Designing an antibody Fv against a Knr4/Smi1-like protein

This site on a Knr4/Smi1-like domain-containing protein mixes acidic side chains with aromatic and aliphatic ones, spread over helices, strands and loops. A binder has to cover greasy surface without burying a charge that has no partner. All structures and changes in binding described here are computed, not measured at the bench.

Target sequence: MWKDYFQGISKDCIFSTPATKDEIDKVESLLNVSLPQEFKEIIFETNGVKESGLGLIWPLERIINENKHYRDGVLEEYYMPFGNLVFFADSGIGDLFAFPVAQDGVCRDDVFVWNHINDSRMWVAPSVTTYAEWWLNGNLEI

Starting Fv: VH: EVQLVESGGGLIQPGGSLRLSCAASGLTVRISVISWVRQAPGKGLEWVSVLDIRGRTNYAGSVKGRFTISRDNSKNTLYLQMNSLRAEDTAVYYCARPEGLNGGLVWGQGTTVTVSS VL: DIQMTQSPSSLSASVGDRVTITCRASQSYKYLLNWYQQKPGKAPKLLIYAASKLQSGVPSRFSGSGSGTDFTLTISSLQPEDFATYYCQQNHGDGTMTFGPGTKVDIK

Predicted complex (target, then binder):
């Protein structure tokens, strides 16, 4: 179902093996968050999504690794804390796409971009699927 | 104004070592994604290496194992340590960084490395 | 490894001509494609970013088009200062990149 949606946007989308419930639960436990429902549905079908060479959605292992690094305090002299974001994709130039995290640890459905140069956290899409569509079609406004 | 100034080029024998510097002003190297790009005489541009803000590195296959990219945050300077130099490493070396989300590069003026017997 | 080609490798043209240069990549990175102009002894100069967006200070006679794997740089009316070598460059989403081999534009 979600694979068909992504292939409808671009036939060059590449998928991976589905993630298990245990793998998703591990990410939520390690990061102390609740991931967006639509995102979890996608990951249950494919653990990450690429369009040719573009990483549209990272696999769960990378999500854990990247978010643990940004949350470890090493960058705090340059940036505000990252506990209010869960990164799930990169732009390739240092900027990252993220779900915002509410005070109760529940991720919102909308997508922000973190700008590594000036630390801005700006809304770019109402959902991960809209983010993917707009980026692939050249309509993502940043 | 962002400026990138390369230095450390020179004439070196094959098998030798050389360290290039890229001094930055108007940006903070610690939180920048910066590449080395080279151009052999009369030839095109070739990407060499990149260092990201997490300290992760990547290298072109032709230099992997011989070149090391690094930075010194107190000096706001990027380095390229070049070991086991070969004649084909003869080039002008630029440092360059993306400006903006889609990655158009801002370039330094280059420093020349000549590897010759 | 990502391969990039440019066509033609060189061309001769007169002032006022319309010039078209193409770039093909072996792998798609969507709109992450830039064009540079380089004159002898100088660092490359950015002309076009994100496949089609004109860099500040670049004359409007330059335009870019394409996405995915096939891209075009167009100079609508060649000027004397446009005789140079032109490179496409693709970003790969992980901080790595590849340059096209270049297209030399000479005076006819």
């Amino acid at each position: 179902m979600w694979k068909d949606y992504f292939q409808g946007i671009s036939k060059d989308c590449i998928f991976s093996t589905p993630a298990t419930k245990d793998e998703i639960d591990k990410v939520e436990s390690l990061l102390n968050v609740s991931l967006p429902q639509e995102f979890k549905e996608i990951i249950f079908e494919t653990n990450g999504v690429k369009e040719s060479g573009l990483g549209l959605i990272w696999p769960l292992e990378r999500i854990i690794n990247e978010n643990k690094h940004y949350r470890d305090g090493v960058l705090e002299e340059y940036y505000m804390p990252f506990g209010n974001l869960v990164f799930f994709a990169d732009s390739g130039i240092g900027d990252l796409f993220a779900f915002p995290v509410a005070q109760d640890g529940v991720c919102r459905d909308d997508v922000f971009v973190w700008n590594h140069i000036n630390d801005s956290r700006m809304w770019v899409a109402p959902s991960v699927t809209t983010y993917a569509e707009w980026w692939l079609n050249g309509n993502l406004e940043i | 104004e962002v400026q990138l100034v390369e230095s450390g080029g020179g004439l070196i024998q094959p098998g030798g070592s050389l360290r290039l510097s890229c001094a930055a002003s108007g940006l903070t190297v610690r939180i920048s994604v910066i590449s080395w790009v080279r151009q052999a005489p009369g030839k095109g541009l070739e990407w060499v290496s990149v260092l990201d803000i997490r300290g992760r590195t990547n290298y072109a296959g032709s230099v992997k194992g011989r070149f090391t990219i690094s930075r010194d945050n107190s000096k706001n300077t990027l380095y390229l340590q070049m070991n086991s130099l070969r004649a084909e490493d003869t080039a002008v070396y630029y440092c360059a960084r993306p400006e903006g989300l889609n990655g158009g590069l801002v370039w330094g003026q280059g420093t020349t490395v000549t590897v010759s017997s | 490894d990502i391969q990039m080609t440019q066509s033609p490798s060189s061309l001769s043209a007169s002032v006022g001509d319309r010039v078209t240069i193409t770039c093909r990549a072996s792998q798609s990175y969507k709109y992450l494609l830039n064009w540079y102009q380089q004159k002898p002894g100088k660092a490359p100069k950015l002309l076009i970013y994100a496949a089609s967006k004109l860099q500040s200070g670049v004359p409007s006679r330059f335009s870019g088009s394409g996405s995915g794997t096939d891209f075009t740089l167009t100079i609508s009316s060649l000027q004397p200062e446009d005789f140079a070598t032109y490179y496409c460059q693709q970003n790969h989403g992980d901080g790595t990149m590849t340059f096209g081999p270049g297209t030399k534009v000479d005076i006819k």

Numbering runs sequentially along each chain. Binder residues are labelled VH or VL, and unlabelled residues belong to the target. Each design is built on and compared with the reference, the best design so far.

The first design combines VH Gly100 to Ile with VL Lys30 to Tyr. The glycine grazes Ile93, while the lysine rests on Leu136 and hydrogen-bonds to its backbone. Put simply, the pair is predicted to make the binder stick far less tightly. No reliable bound structure emerges, so neither mutation can be singled out.

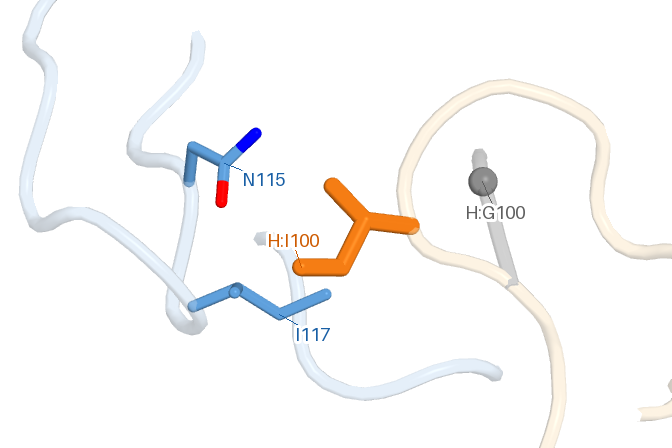
VH Gly100 to Ile is superimposed near Asn115 and Ile117, with the old side chain gray, the new one orange and target residues blue. Throughout, dashed lines are the polar contacts of just the one model drawn; the text follows the consensus of the predictions, so the two can differ.

Next comes VL Tyr29 to Arg, where the tyrosine only brushes Gly53. The binder bearing this mutation is predicted to stick far better, and it becomes the reference. The arginine forms a salt bridge with Glu51 and lies against Leu54 and Leu136, while VL Leu32 gains contact with Trp135. Arginine probably suits this spot because its long stem can cover the leucines while its charged tip reaches the acid.

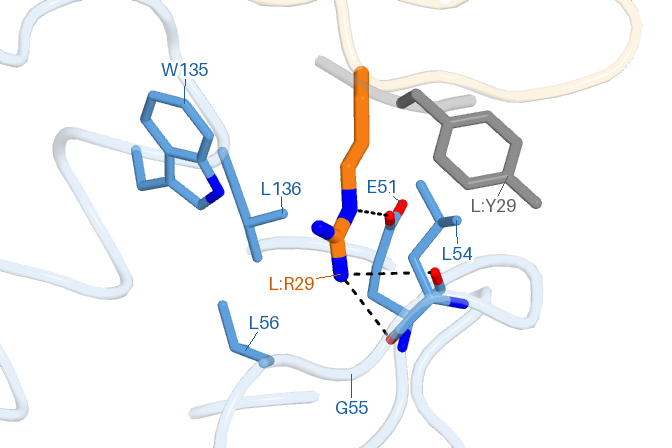
VL Tyr29 to Arg is superimposed near Glu51, Leu54 and Leu136.

VH Arg54 to Thr replaces a residue that salt-bridges to Glu66 and leans on His69 and Tyr70. Basically, this mutation pushes predicted binding downward. Threonine retains only the Tyr70 contact, and is presumably too short and too neutral to serve Glu66.

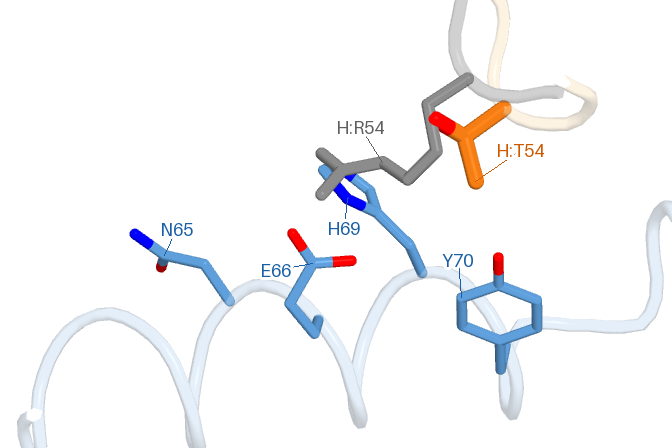
VH Arg54 to Thr is shown with Glu66, His69 and Tyr70.

Another design joins VH Gly103 to Trp with VL Tyr31 to Phe. The glycine skims Ile93, and the tyrosine touches Leu136 and hydrogen-bonds to Trp135. Put simply, these mutations make the modelled binder stick far less tightly. The tryptophan reaches Ser91, Ile93 and Trp135, but the phenylalanine touches only Gly138, and VL Lys30 takes over the Glu51 salt bridge from VL Arg29. The added bulk, the missing hydroxyl or both could be responsible.

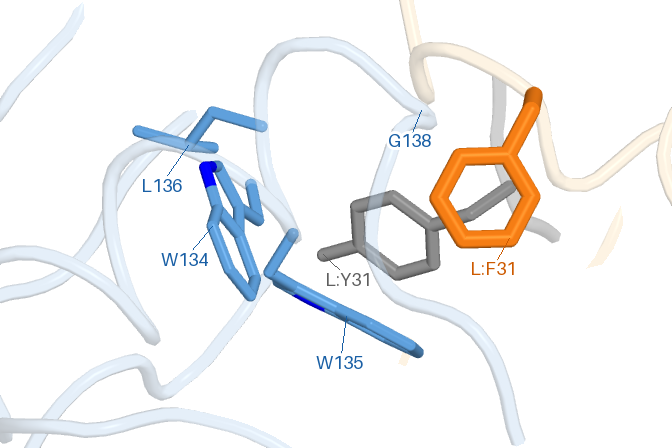
VL Tyr31 to Phe is shown with Trp135, Leu136 and Gly138.

VH Ile31 to Met alters a residue nestled against Tyr78 and Tyr79. The binder bearing methionine is expected to stick far worse than the reference. Both tyrosines remain in contact and the shifts elsewhere are mixed, so the contacts do not explain a loss this large.

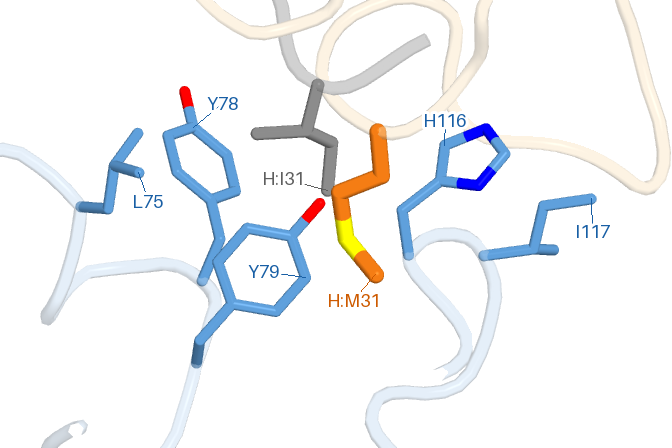
VH Ile31 to Met is shown with Tyr78 and Tyr79.

VH Arg30 to Ile comes together with VL Arg29 to Phe. The VH arginine lies on Tyr78, and the VL arginine pairs with Glu51 while touching Leu54 and Leu136. Basically, the combination pushes computed binding downward. Isoleucine keeps the Tyr78 contact, whereas phenylalanine holds only Leu54. The lost salt bridge is a likely cost, consistent with the earlier tyrosine there, although the VH mutation may contribute.

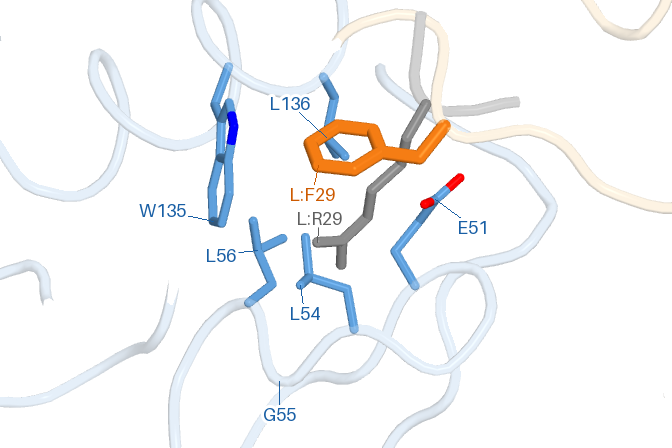
VL Arg29 to Phe is shown with Glu51, Leu54 and Leu136.

VH Gly103 to Asp returns to the glycine at the edge of Ile93. Put simply, aspartate is predicted to make the binder stick less tightly. It settles against Ile93, while VL Arg29 loses its salt bridge and VL Tyr31 no longer packs against Trp135. That salt bridge also breaks in the tryptophan design, suggesting that a side chain here disturbs the fit of VL.

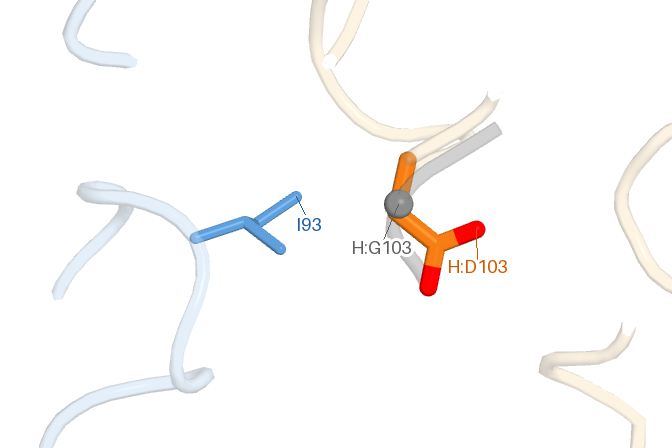
VH Gly103 to Asp is shown beside Ile93.

VH Thr28 to Ile changes another residue that rests on Tyr78. The binder bearing this mutation sticks better in the prediction and becomes the reference. Isoleucine stays on Tyr78, VH Leu101 gains Ser91, and VL Gly95 makes a backbone hydrogen bond with Gly92. Trading a hydroxyl for hydrocarbon plausibly gives the aromatic ring a better partner.

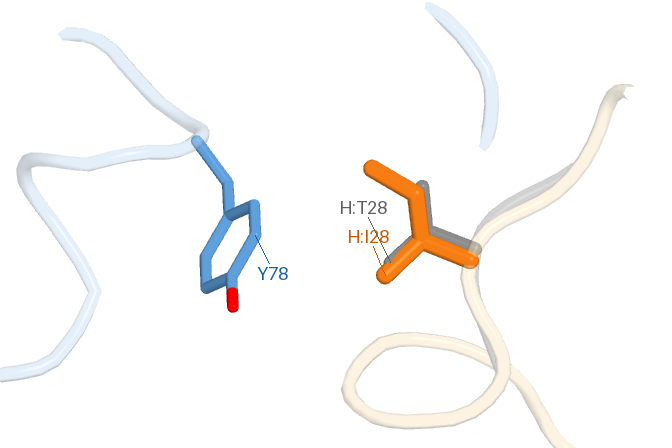
VH Thr28 to Ile is shown beside Tyr78.

The following design pairs VH Val33 to Phe with VH Arg54 to Thr. The valine touches Ile93, and the arginine engages Glu66, His69 and Tyr70. Basically, the two mutations push modelled binding downward. Phenylalanine spreads over Gly92, Ile93 and Gly94, but threonine again gives up the Glu66 salt bridge. Since threonine alone was already unfavorable, the effect of phenylalanine remains unclear.

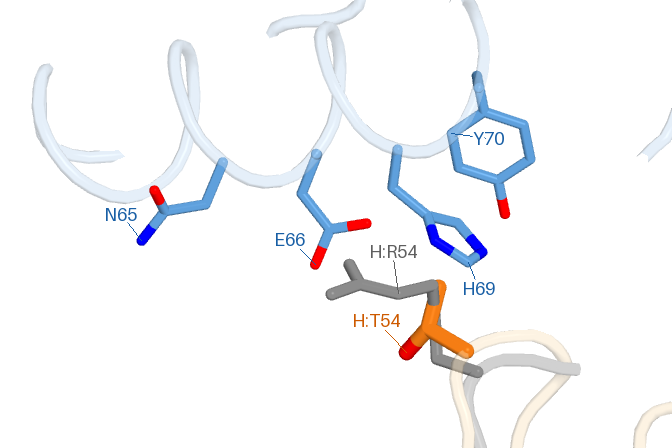
VH Arg54 to Thr is shown with Glu66, His69 and Tyr70.

VL Gly93 to Tyr puts a ring where glycine lightly meets Leu54, Asp90, Ser91 and Gly92. Put simply, this mutation is expected to loosen the binder's hold. Tyrosine lies on Leu54, but VL Arg29 and VL Leu32 lose Trp135, and VL Ser28 loses its hydrogen bond to the Leu136 backbone. The ring may be nudging the neighboring loop aside.

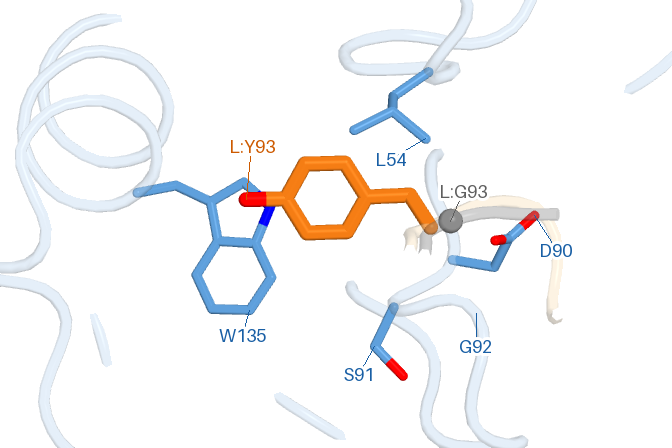
VL Gly93 to Tyr is shown with Leu54, Asp90, Ser91 and Gly92.

VH Leu101 to Val shortens a residue that contacts Ser91, Ile93, Asp95, Trp135 and Ile142, its backbone hydrogen-bonding to Asp95. The binder bearing valine is predicted to stick worse than the reference. Only the Ile142 contact survives, which suggests that this pocket needs the reach of leucine.

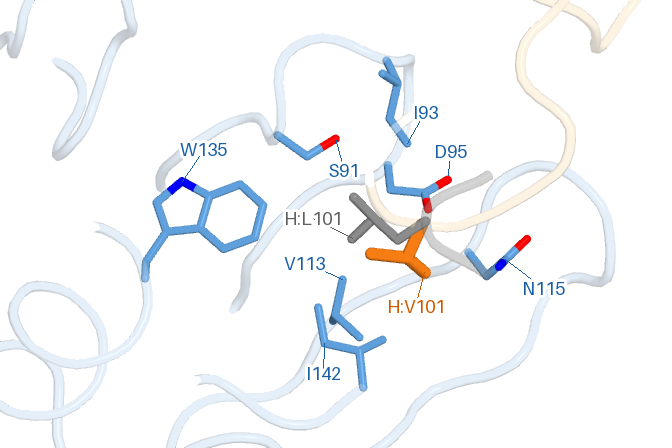
VH Leu101 to Val is shown with Ser91, Ile93, Asp95, Trp135 and Ile142.

VH Ile31 to His revisits the position against Tyr78 and Tyr79. Basically, histidine pushes predicted binding sharply downward. The complex cannot be modelled with confidence, leaving no contacts to interpret. Taken with methionine, this suggests that the compact, branched shape of isoleucine matters as well as its greasiness.

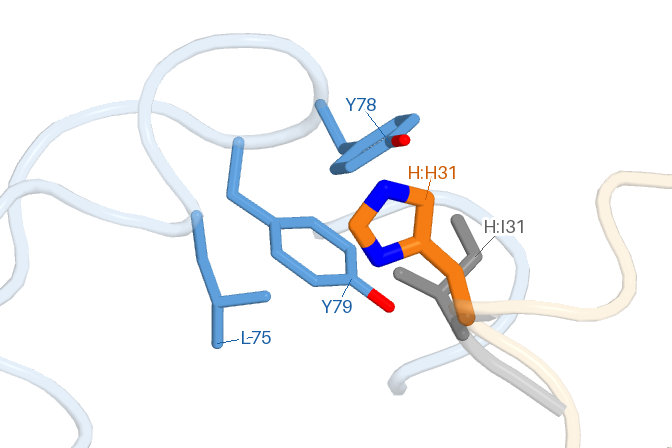
VH Ile31 to His is superimposed near Leu75, Tyr78 and Tyr79.

VH Ile34 to Met is combined with VH Pro98 to Ile. The isoleucine has no lasting contact with the target, and the proline sits on Ile93. Put simply, the pair makes the binder stick more tightly in the model, and both mutations enter the reference. Methionine stays off the target, while the new isoleucine keeps Ile93. VL Gln27 and VL Arg29 gain hydrogen bonds to the Ser52 backbone and VL Tyr31 to that of Gly138, though some other contacts lapse. The loops may be seating differently, but neither mutation can be credited alone.

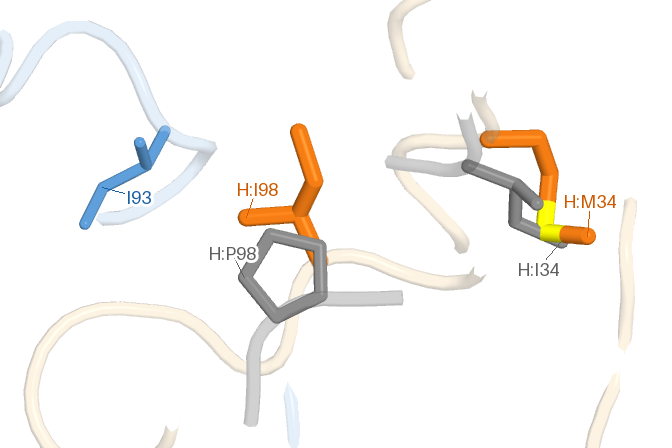
VH Pro98 to Ile and VH Ile34 to Met are shown with Ile93.

VH Glu99 to Asp trims a side chain that makes glancing contact with His116 and Ile117. The binder bearing aspartate is computed to stick far worse than the reference. Aspartate finds no stable target contact, and VH Leu101 loses Ser91, Ile93 and its hydrogen bond to Asp95. The charge is unchanged, so the length of glutamate probably helps position this loop.

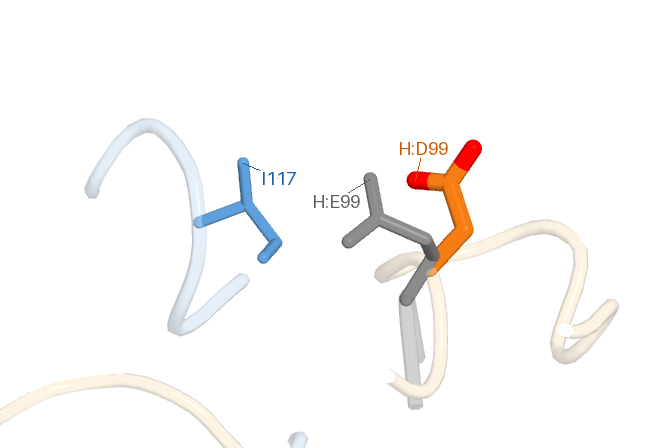
VH Glu99 to Asp is shown beside Ile117.

The best design carries VL Tyr29 to Arg, VH Thr28 to Ile, VH Ile34 to Met and VH Pro98 to Ile. It has a confidently modelled interface and is predicted to bind far better than the start.

Final Fv: VH: EVQLVESGGGLIQPGGSLRLSCAASGLIVRISVMSWVRQAPGKGLEWVSVLDIRGRTNYAGSVKGRFTISRDNSKNTLYLQMNSLRAEDTAVYYCARIEGLNGGLVWGQGTTVTVSS VL: DIQMTQSPSSLSASVGDRVTITCRASQSRKYLLNWYQQKPGKAPKLLIYAASKLQSGVPSRFSGSGSGTDFTLTISSLQPEDFATYYCQQNHGDGTMTFGPGTKVDIK

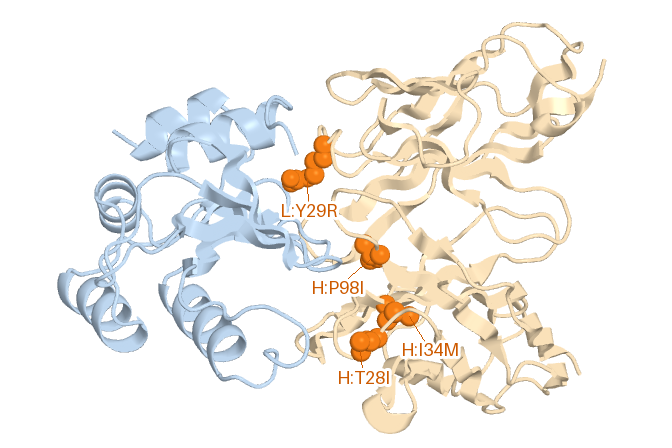
The whole final complex is shown with the target pale blue, the binder pale orange and the side chains that differ from the start as orange spheres.

For this target, the predictions favor long, positive side chains opposite the acids, with VL Arg29 at Glu51 and VH Arg54 at Glu66. They favor branched hydrocarbon on the tyrosines, with VH Ile28 against Tyr78 and VH Ile31 against Tyr78 and Tyr79. In the center, VH Leu101 spans Ile93, Trp135 and Ile142, apparently supported by VH Glu99. VH Ile98 with VH Met34 is favored as a pair, and VL Tyr31, never mutated alone, hydrogen-bonds to the backbone from Gly138 to Leu140.

The predictions argue against an aromatic ring in place of VL Arg29, methionine or histidine in place of VH Ile31, and shorter side chains at VH Arg54, VH Glu99 or VH Leu101. They also favor leaving VH Gly103 and VL Gly93 alone, since the side chains tried there gain local contact while costing contacts elsewhere.